# Side-chain substitutions in a minibinder against a YhcH/YjgK/YiaL family protein

The starting design was a 75-residue helical minibinder that lay mainly against the loops of a YhcH/YjgK/YiaL family protein from Treponema parvum. All structures and binding outcomes described here came from computational prediction, and none was measured.

Target sequence: MISTKIGLEYKYDFAARKFRLAFEFLKRKDLADLPECTIELEEGVKASIQHYDSINAEDGRFETHEKFFDIQYVIEGMEYCGVCDRSELGAVAVPYDEAKDITFYEEPKHYSNVFLNAGDYVILGPDDAHKPRVKVDGNVPVKKVVVKVPI

Starting binder sequence: GRLPPLTDEEVDEVVDYLLEHQGPSSEDAIYAAARIPGSAERLRERLIEAYADDPNDAYYRFALDTLRRRARRAR

In silico complex, binder last:
């Protein structure tokens, strides 16, 4: 489930309270009924409820975050999340915005696709460049939670 | 079938949505609008006007990048 480099394993302390808060939120039985919104939790943890149609792979961009882990959890629908180590990224397409904590990149030569069905999640740290929202078998409606957990 | 181009009102609604929302929900509006043929140039022009005072906003620049890439493929 986690793909990372040796020596970075210390960054994945799921016993930490900030991660427990995130997983407790994701256990809610009403996630599919929530409107698009951002919910502030304790310890700087934020849950973003998102509704969209999956996109064609060529329309997306790889992105990174500097200040948060992402937990990307699919409530309904399905998507691919492309992932590579940030060292594999090409040129910057959109420079880092500190307020938004995001950088967008040109397509890398190689990456892994993580298939996310309903109930699946992926955890992405600052070294995990990712291109989410990509269609699997066709463009379908997706409901997703992105929980941002501070570094 | 064929998708009609956005009306001027619909273009303004997309731009207003982007100005009101900052973050992932603005991506939805950009991707949806970018799929409609014949609307990218008007969206681009209106976005440039709307963000004249904040041209380095990441989601604005991402919107321009997305529209540019989609327009090249639609030709």

Binder helix 4 supplied much of the interface. At its beginning, Ala58, Tyr59, Arg61 and Phe62 rested against target residues between Val94 and Phe104. Farther along, Asp65, Arg69, Arg70 and Arg73 faced the target segment from Glu58 to Arg61. (Both chains had an arginine at position 61.) Binder helix 2 and the loop before it lay near target Tyr52, Ile55, Glu63 and Arg133.

Each variant was made from, and compared with, the best design at that point, termed the template. All mutations were in the binder.

## Helix 4 and the edge of helix 2

Arg69 to Asn, in helix 4, scored far below the template. The arginine had hydrogen-bonded to the backbone of target Glu58, Asp59 and Gly60 while lying against target Arg61, despite their shared charge. The variant could not be placed reliably on the target, probably because asparagine was too short to reach that backbone.

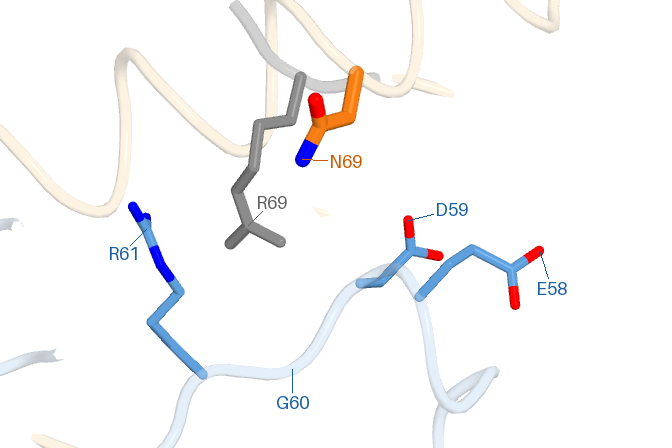
Arg69 to Asn near target Glu58, Asp59, Gly60 and Arg61, with the old side chain gray, the new one orange and target residues blue. Dashes in these pictures mark polar contacts in a single prediction; the text goes by what most predictions agree on, which may be fewer bonds.

Predicted affinity fell when Arg35 to Asn, in helix 2, was combined with Arg73 to Asn, in helix 4. Arg35 had only grazed target Asp53, whereas Arg73 had lain against target Glu58, hydrogen-bonded to its backbone and formed a salt bridge with Asp59. No dependable binding arrangement emerged. Loss of positive charge near these acidic residues was a plausible cause, although the mutations were not separated.

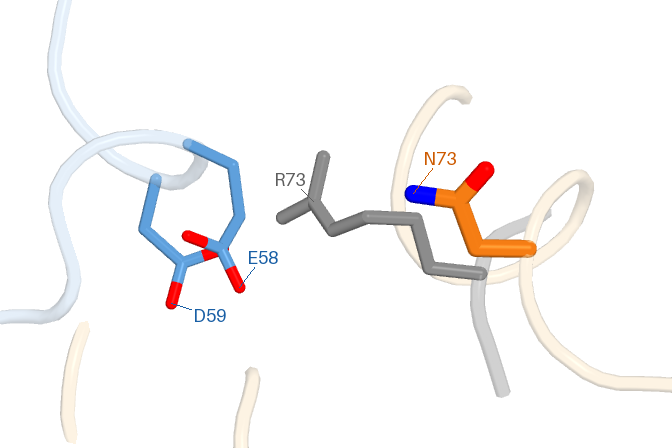
Arg73 to Asn beside target Glu58 and Asp59.

Phe62 to Trp, in helix 4, was predicted to be severely damaging. The phenyl ring had nestled against target Arg61 and Phe104, and with tryptophan the binder's placement became uncertain. The larger indole may have exceeded the space available.

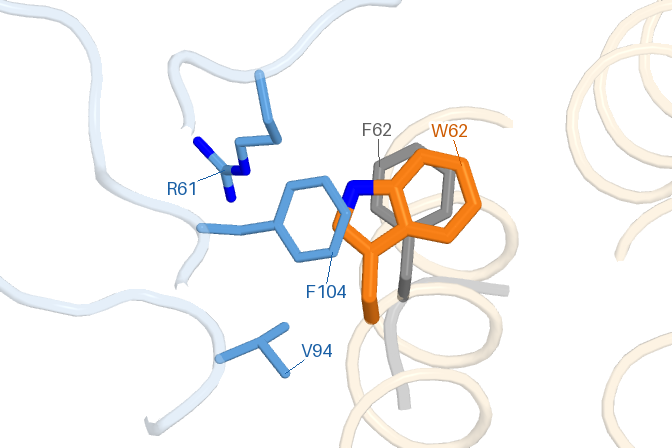
Phe62 to Trp, overlaid on the earlier design's pose, with target Arg61, Val94 and Phe104.

Arg35 to Glu scored below the template. It reversed the charge of a helix 2 residue in light contact with target Asp53, and no well-defined complex resulted. Repulsion between carboxylates could explain this, since charges interact even without close packing.

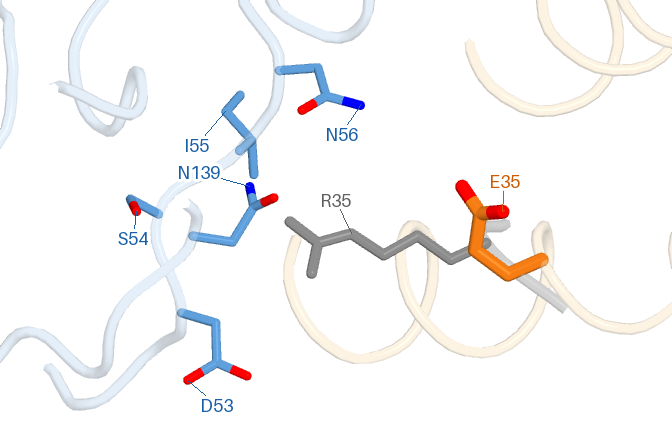
Arg35 to Glu with target Asp53, Ser54, Ile55, Asn56 and Asn139.

With Arg69 to Asp, predicted affinity fell sharply. The aspartate side chain could not donate the hydrogen bonds that arginine had made to the target backbone, and the binder found no convincing position. Repulsion from target Glu58 and Asp59 may have contributed, but the large loss with neutral asparagine pointed to the missing arginine itself.

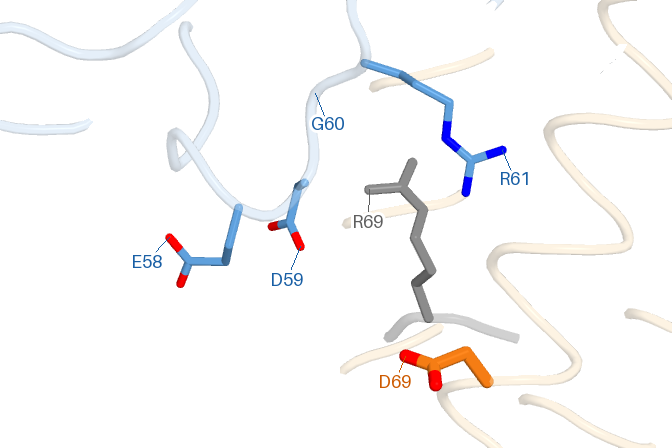
Arg69 to Asp facing target Glu58, Asp59, Gly60 and Arg61.

Tyr59 to Phe, early in helix 4, scored far below the template. Tyrosine had rested against target Lys100 and Ile102, and removing just its hydroxyl left the complex poorly defined. The contacts did not explain so large an effect, as no hydrogen bond from that hydroxyl to the target had been seen.

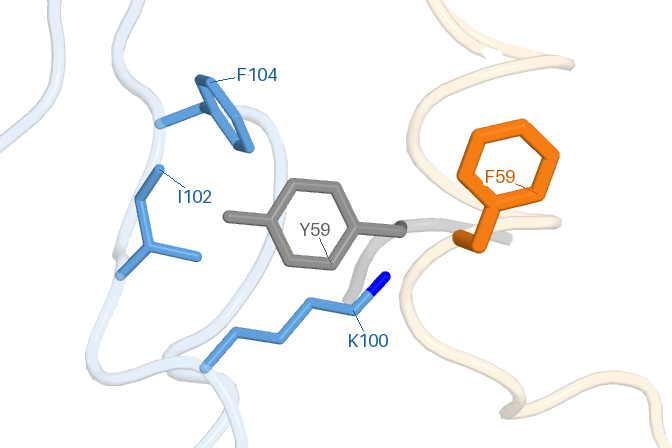
Tyr59 to Phe near target Lys100, Ile102 and Phe104.

Asp65 to Glu, in helix 4, was predicted to be damaging. Aspartate had formed a salt bridge with target Arg61, whereas the variant could not be positioned with confidence. Because the charge was conserved, the extra methylene may have carried the carboxylate out of a favorable geometry.

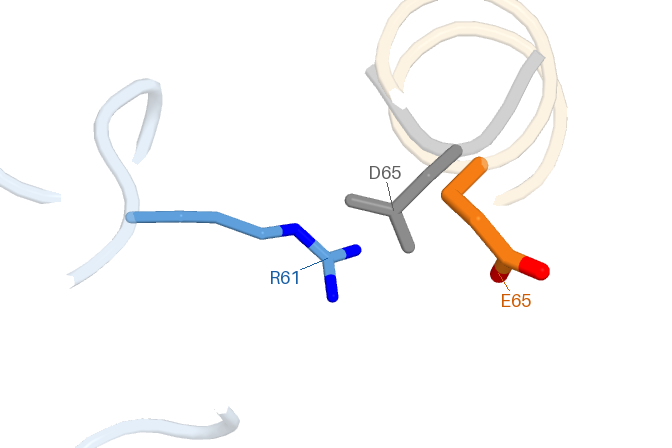
Asp65 to Glu beside target Arg61.

Asn56 to Tyr, in the loop before helix 4, together with Tyr59 to Glu, caused a large fall in predicted affinity. Asn56 had merely brushed target Asp97, while Tyr59 had provided a ring for target Lys100 and Ile102 to lie against. The new contacts could not be assigned reliably. Glutamate might attract lysine but would replace little of that packing surface, and the added bulk in the loop could also have interfered. The starting design remained the template.

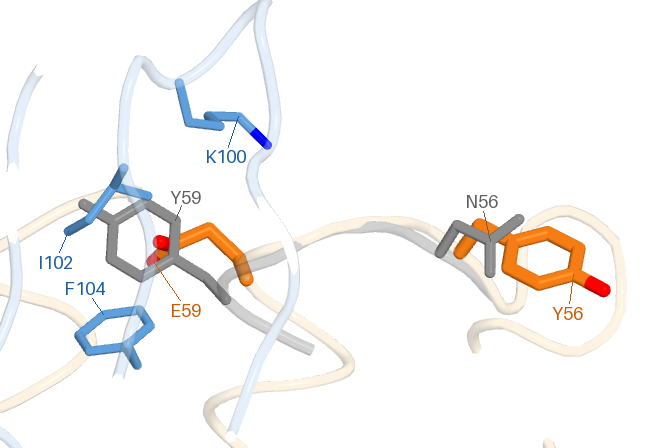
Tyr59 to Glu and Asn56 to Tyr, overlaid on the earlier design's pose, with target Lys100, Ile102 and Phe104.

## The surface around target Val94 and Phe104

Glu27 to Tyr, in helix 2, paired with Phe62 to Met, was predicted to be tolerated, scoring about level with the template. Glu27 had sat near the like charge of target Glu63, whereas Tyr27 leaned on target Phe104 and Arg133. Flexible, nonpolar Met62 preserved the packing against target Arg61 and Phe104, suggesting that a ring was dispensable there. Opposing effects could have cancelled, however, and neither mutation was retained.

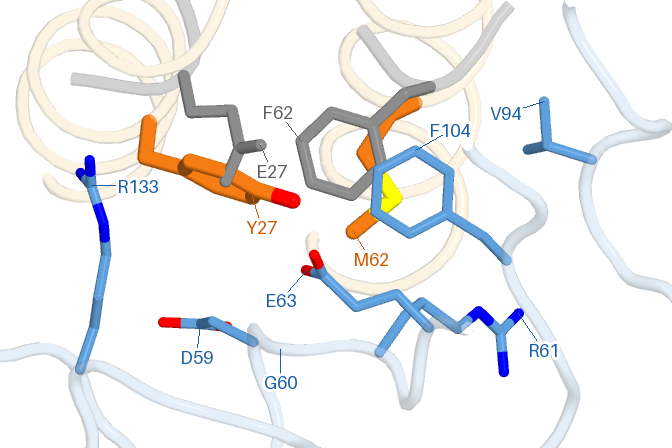
Phe62 to Met and Glu27 to Tyr among target residues including Arg61, Glu63, Phe104 and Arg133.

Phe62 to Tyr left predicted affinity essentially unchanged and was not adopted. Tyrosine met target Arg61 and Phe104 as phenylalanine had, so the site apparently accepted a hydroxyl more readily than a fused ring. Binder Glu27 gained a salt bridge with target Arg133, and binder Tyr59 reached target Phe104, without net benefit.

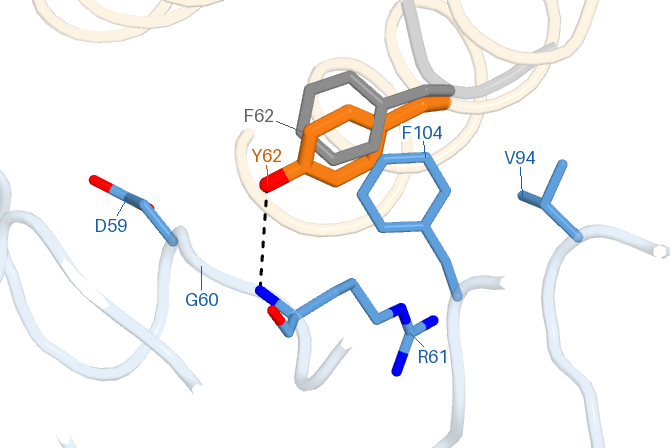
Phe62 to Tyr with target Asp59, Gly60, Arg61, Val94 and Phe104.

The variant combining Ala50 to Arg, in helix 3, and Arg61 to Gln, in helix 4, scored above the template. Position 50 made no persistent target contact before or after. Binder Arg61 had touched target Val94 and Pro95, and the shorter, neutral glutamine kept only Val94. These contacts did not account for the gain, which could not be assigned to either mutation. Both entered the template.

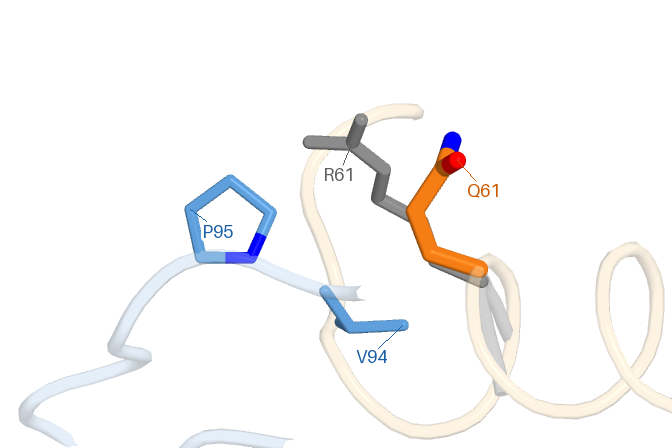
Binder Arg61 to Gln beside target Val94 and Pro95.

Arg35 to Glu with Ala58 to Met, at the start of helix 4, was predicted to be strongly damaging. In this template Arg35 formed a salt bridge with target Asp53, and Ala58 sat against target Asp97, making a backbone hydrogen bond to it. The variant yielded no trustworthy complex. The charge reversal alone had been less costly in the starting design, so methionine may have added crowding where the chains approached closely.

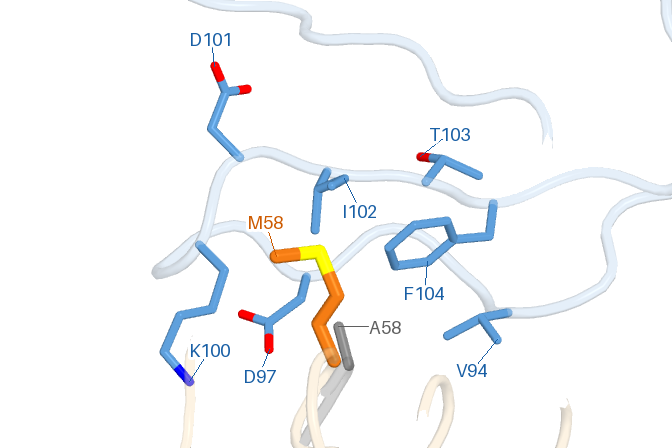
Ala58 to Met, overlaid on the earlier design's pose, with target residues including Val94, Asp97, Lys100 and Phe104.

## Helix 2 and the target's charged patches

Predicted affinity fell with Glu27 to Thr. The mutation removed a negative charge from beside target Glu63, and threonine hydrogen-bonded to target Arg133. Both changes looked favorable, so the contacts left the result unexplained. The low helix propensity of β-branched threonine was one possible cause.

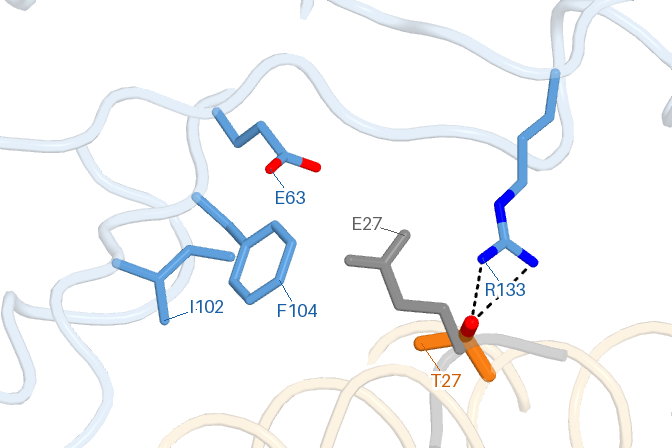
Glu27 to Thr near target Glu63, Ile102, Phe104 and Arg133.

Predicted affinity rose with Glu27 to Lys. Where glutamate had faced the like charge of target Glu63, lysine formed a salt bridge with it, and also lay along target Arg133 although both were positive. Binder Arg35 gained a hydrogen bond to the backbone of target Ser54. Since the tyrosine and threonine variants had removed the acid without improvement, the complementary charge probably mattered. Lys27 was carried forward.

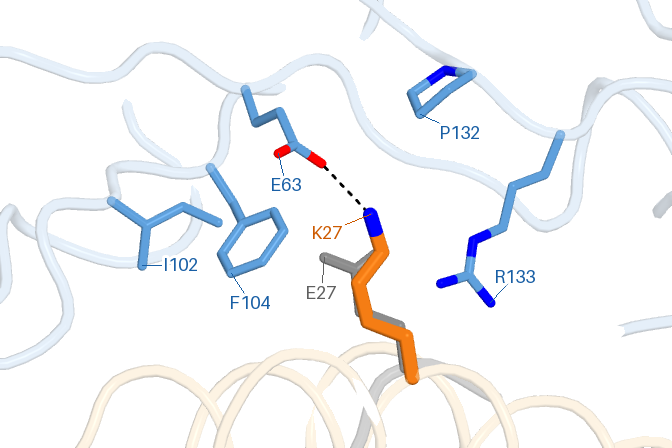
Glu27 to Lys with target Glu63, Ile102, Phe104, Pro132 and Arg133.

Asp28 to Tyr, in helix 2, combined with Arg73 to Met, scored far below the template. Position 28 exchanged contact with target Tyr52 for Ile55 and Arg133. Met73 still touched target Glu58 but lacked arginine's hydrogen bond to that backbone and its salt bridge with Asp59. Neighboring contacts also shifted: binder Lys27 left target Arg133 and binder Arg35 lost its bond to target Ser54, while binder Ser25 gained one to target Glu36. Either the lost polar contacts at position 73 or disturbance of helix 2 by the new ring could have been responsible.

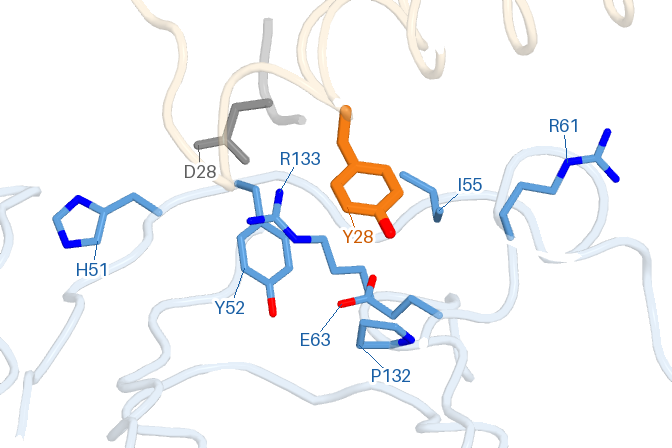
Asp28 to Tyr among target residues including Tyr52, Ile55 and Arg133.

Pro24 to Ile, in the loop before helix 2, with Arg73 to Lys, was predicted to be damaging. Proline had skimmed target Ser48, Gln50 and Arg133, and isoleucine found no lasting partner. Lys73 formed salt bridges with target Glu58 and Asp59 but lost the hydrogen bond to the target backbone, and binder Lys27 no longer lay against target Arg133. Positive charge alone may not have replaced the guanidinium group, although the loop mutation could also have caused the loss.

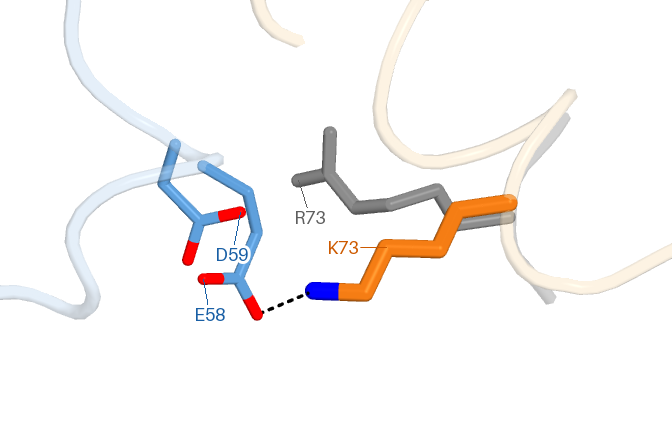
Arg73 to Lys facing target Glu58 and Asp59.

Arg35 to Leu, together with Arg68 to Tyr in helix 4, scored below the template. Leucine gave up the hydrogen bond to the backbone of target Ser54 and made only glancing contact with Asp59. Tyr68 removed a like charge near target Arg61 but established no stable contact. The loss was consistent with a preference for arginine at position 35, without excluding a cost from Tyr68.

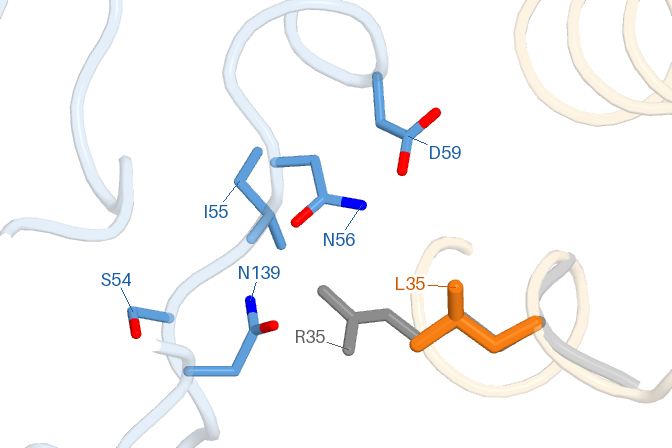
Arg35 to Leu with target Ser54, Ile55, Asn56, Asp59 and Asn139.

## Helix 4 and the loop before helix 2

Ala58 to Val with Asp65 to Ser lowered predicted affinity steeply. Ala58 had fitted closely against target Asp97, and Asp65 had paired with target Arg61. The variant's position on the target was unresolved. Branched valine may have obstructed the close approach, and neutral serine could not supply a salt bridge, but their separate contributions were unknown.

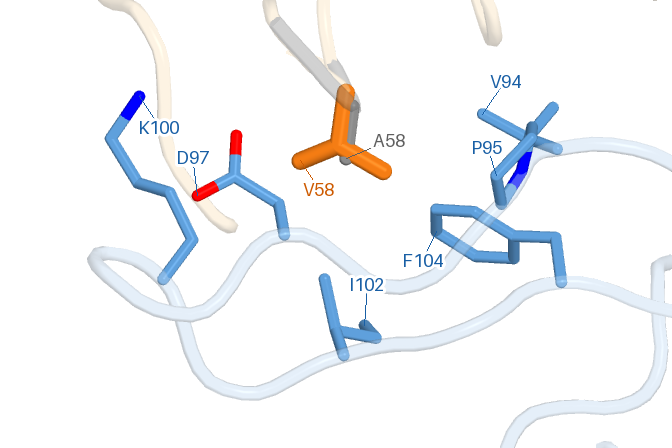
Ala58 to Val near target Val94, Pro95, Asp97, Lys100, Ile102 and Phe104.

Pro24 to Asn with Phe62 to Leu was predicted to be advantageous. Asparagine replaced proline's faint contacts with a hydrogen bond to target Ser48, and leucine maintained the packing against target Arg61 and Phe104. Binder Arg35 lost its bond to target Ser54, and binder Tyr59 its contact with target Ile102. Binder Arg70 regained a salt bridge with target Asp59, as it also had in several lower-scoring variants. The new hydrogen bond, a better fit of the smaller leucine, or both may have produced the gain. Both mutations were retained.

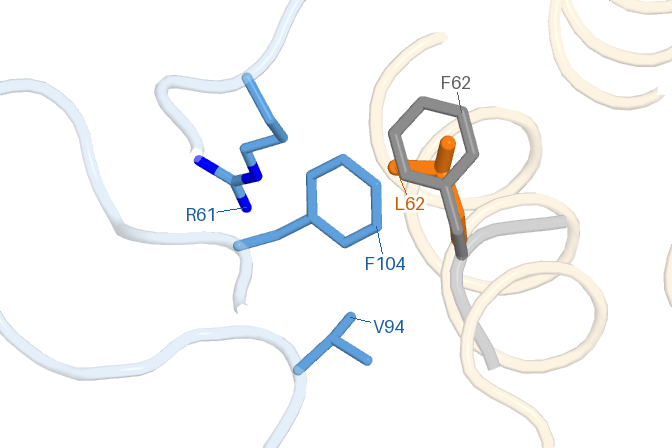
Phe62 to Leu beside target Arg61, Val94 and Phe104.

## The interface as a whole

The best design carried Pro24 to Asn, Glu27 to Lys, Ala50 to Arg, Arg61 to Gln and Phe62 to Leu. It scored far above the starting design, and its interface was predicted with confidence.

Final binder sequence: GRLPPLTDEEVDEVVDYLLEHQGNSSKDAIYAAARIPGSAERLRERLIERYADDPNDAYYQLALDTLRRRARRAR

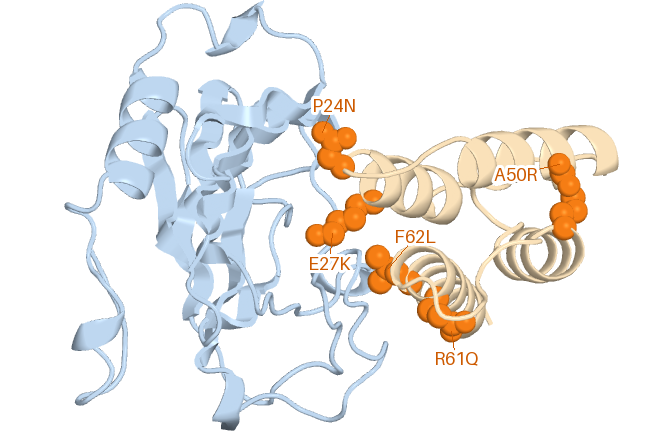
The final complex, with the target pale blue, the binder pale orange and side chains that differ from the start shown as orange spheres.

The predictions favored a binder whose helix 4 matched the target's Glu58 to Arg61 segment in charge and hydrogen bonding. Arg69 bonded to the target backbone, Arg73 engaged both backbone and carboxylate, and Asp65 paired with target Arg61. Nearby, they favored tyrosine at position 59, a small residue at 58 and a moderately sized, largely nonpolar side chain at 62. On helix 2, they favored positive charges opposite target acids, with Lys27 facing Glu63 and Arg35 facing Asp53. Support for binder Ala58 and Arg73, as for Asn24, Arg50 and Gln61, came only from paired mutations.

The predictions argued against short or acidic replacements for the binder's arginines at 35, 69 and 73, tryptophan at 62, threonine at 27 and probably added bulk at 58. Even Tyr59 to Phe and Asp65 to Glu lowered predicted affinity, suggesting that this target was sensitive to the exact reach and functional groups of a side chain as well as its chemical class.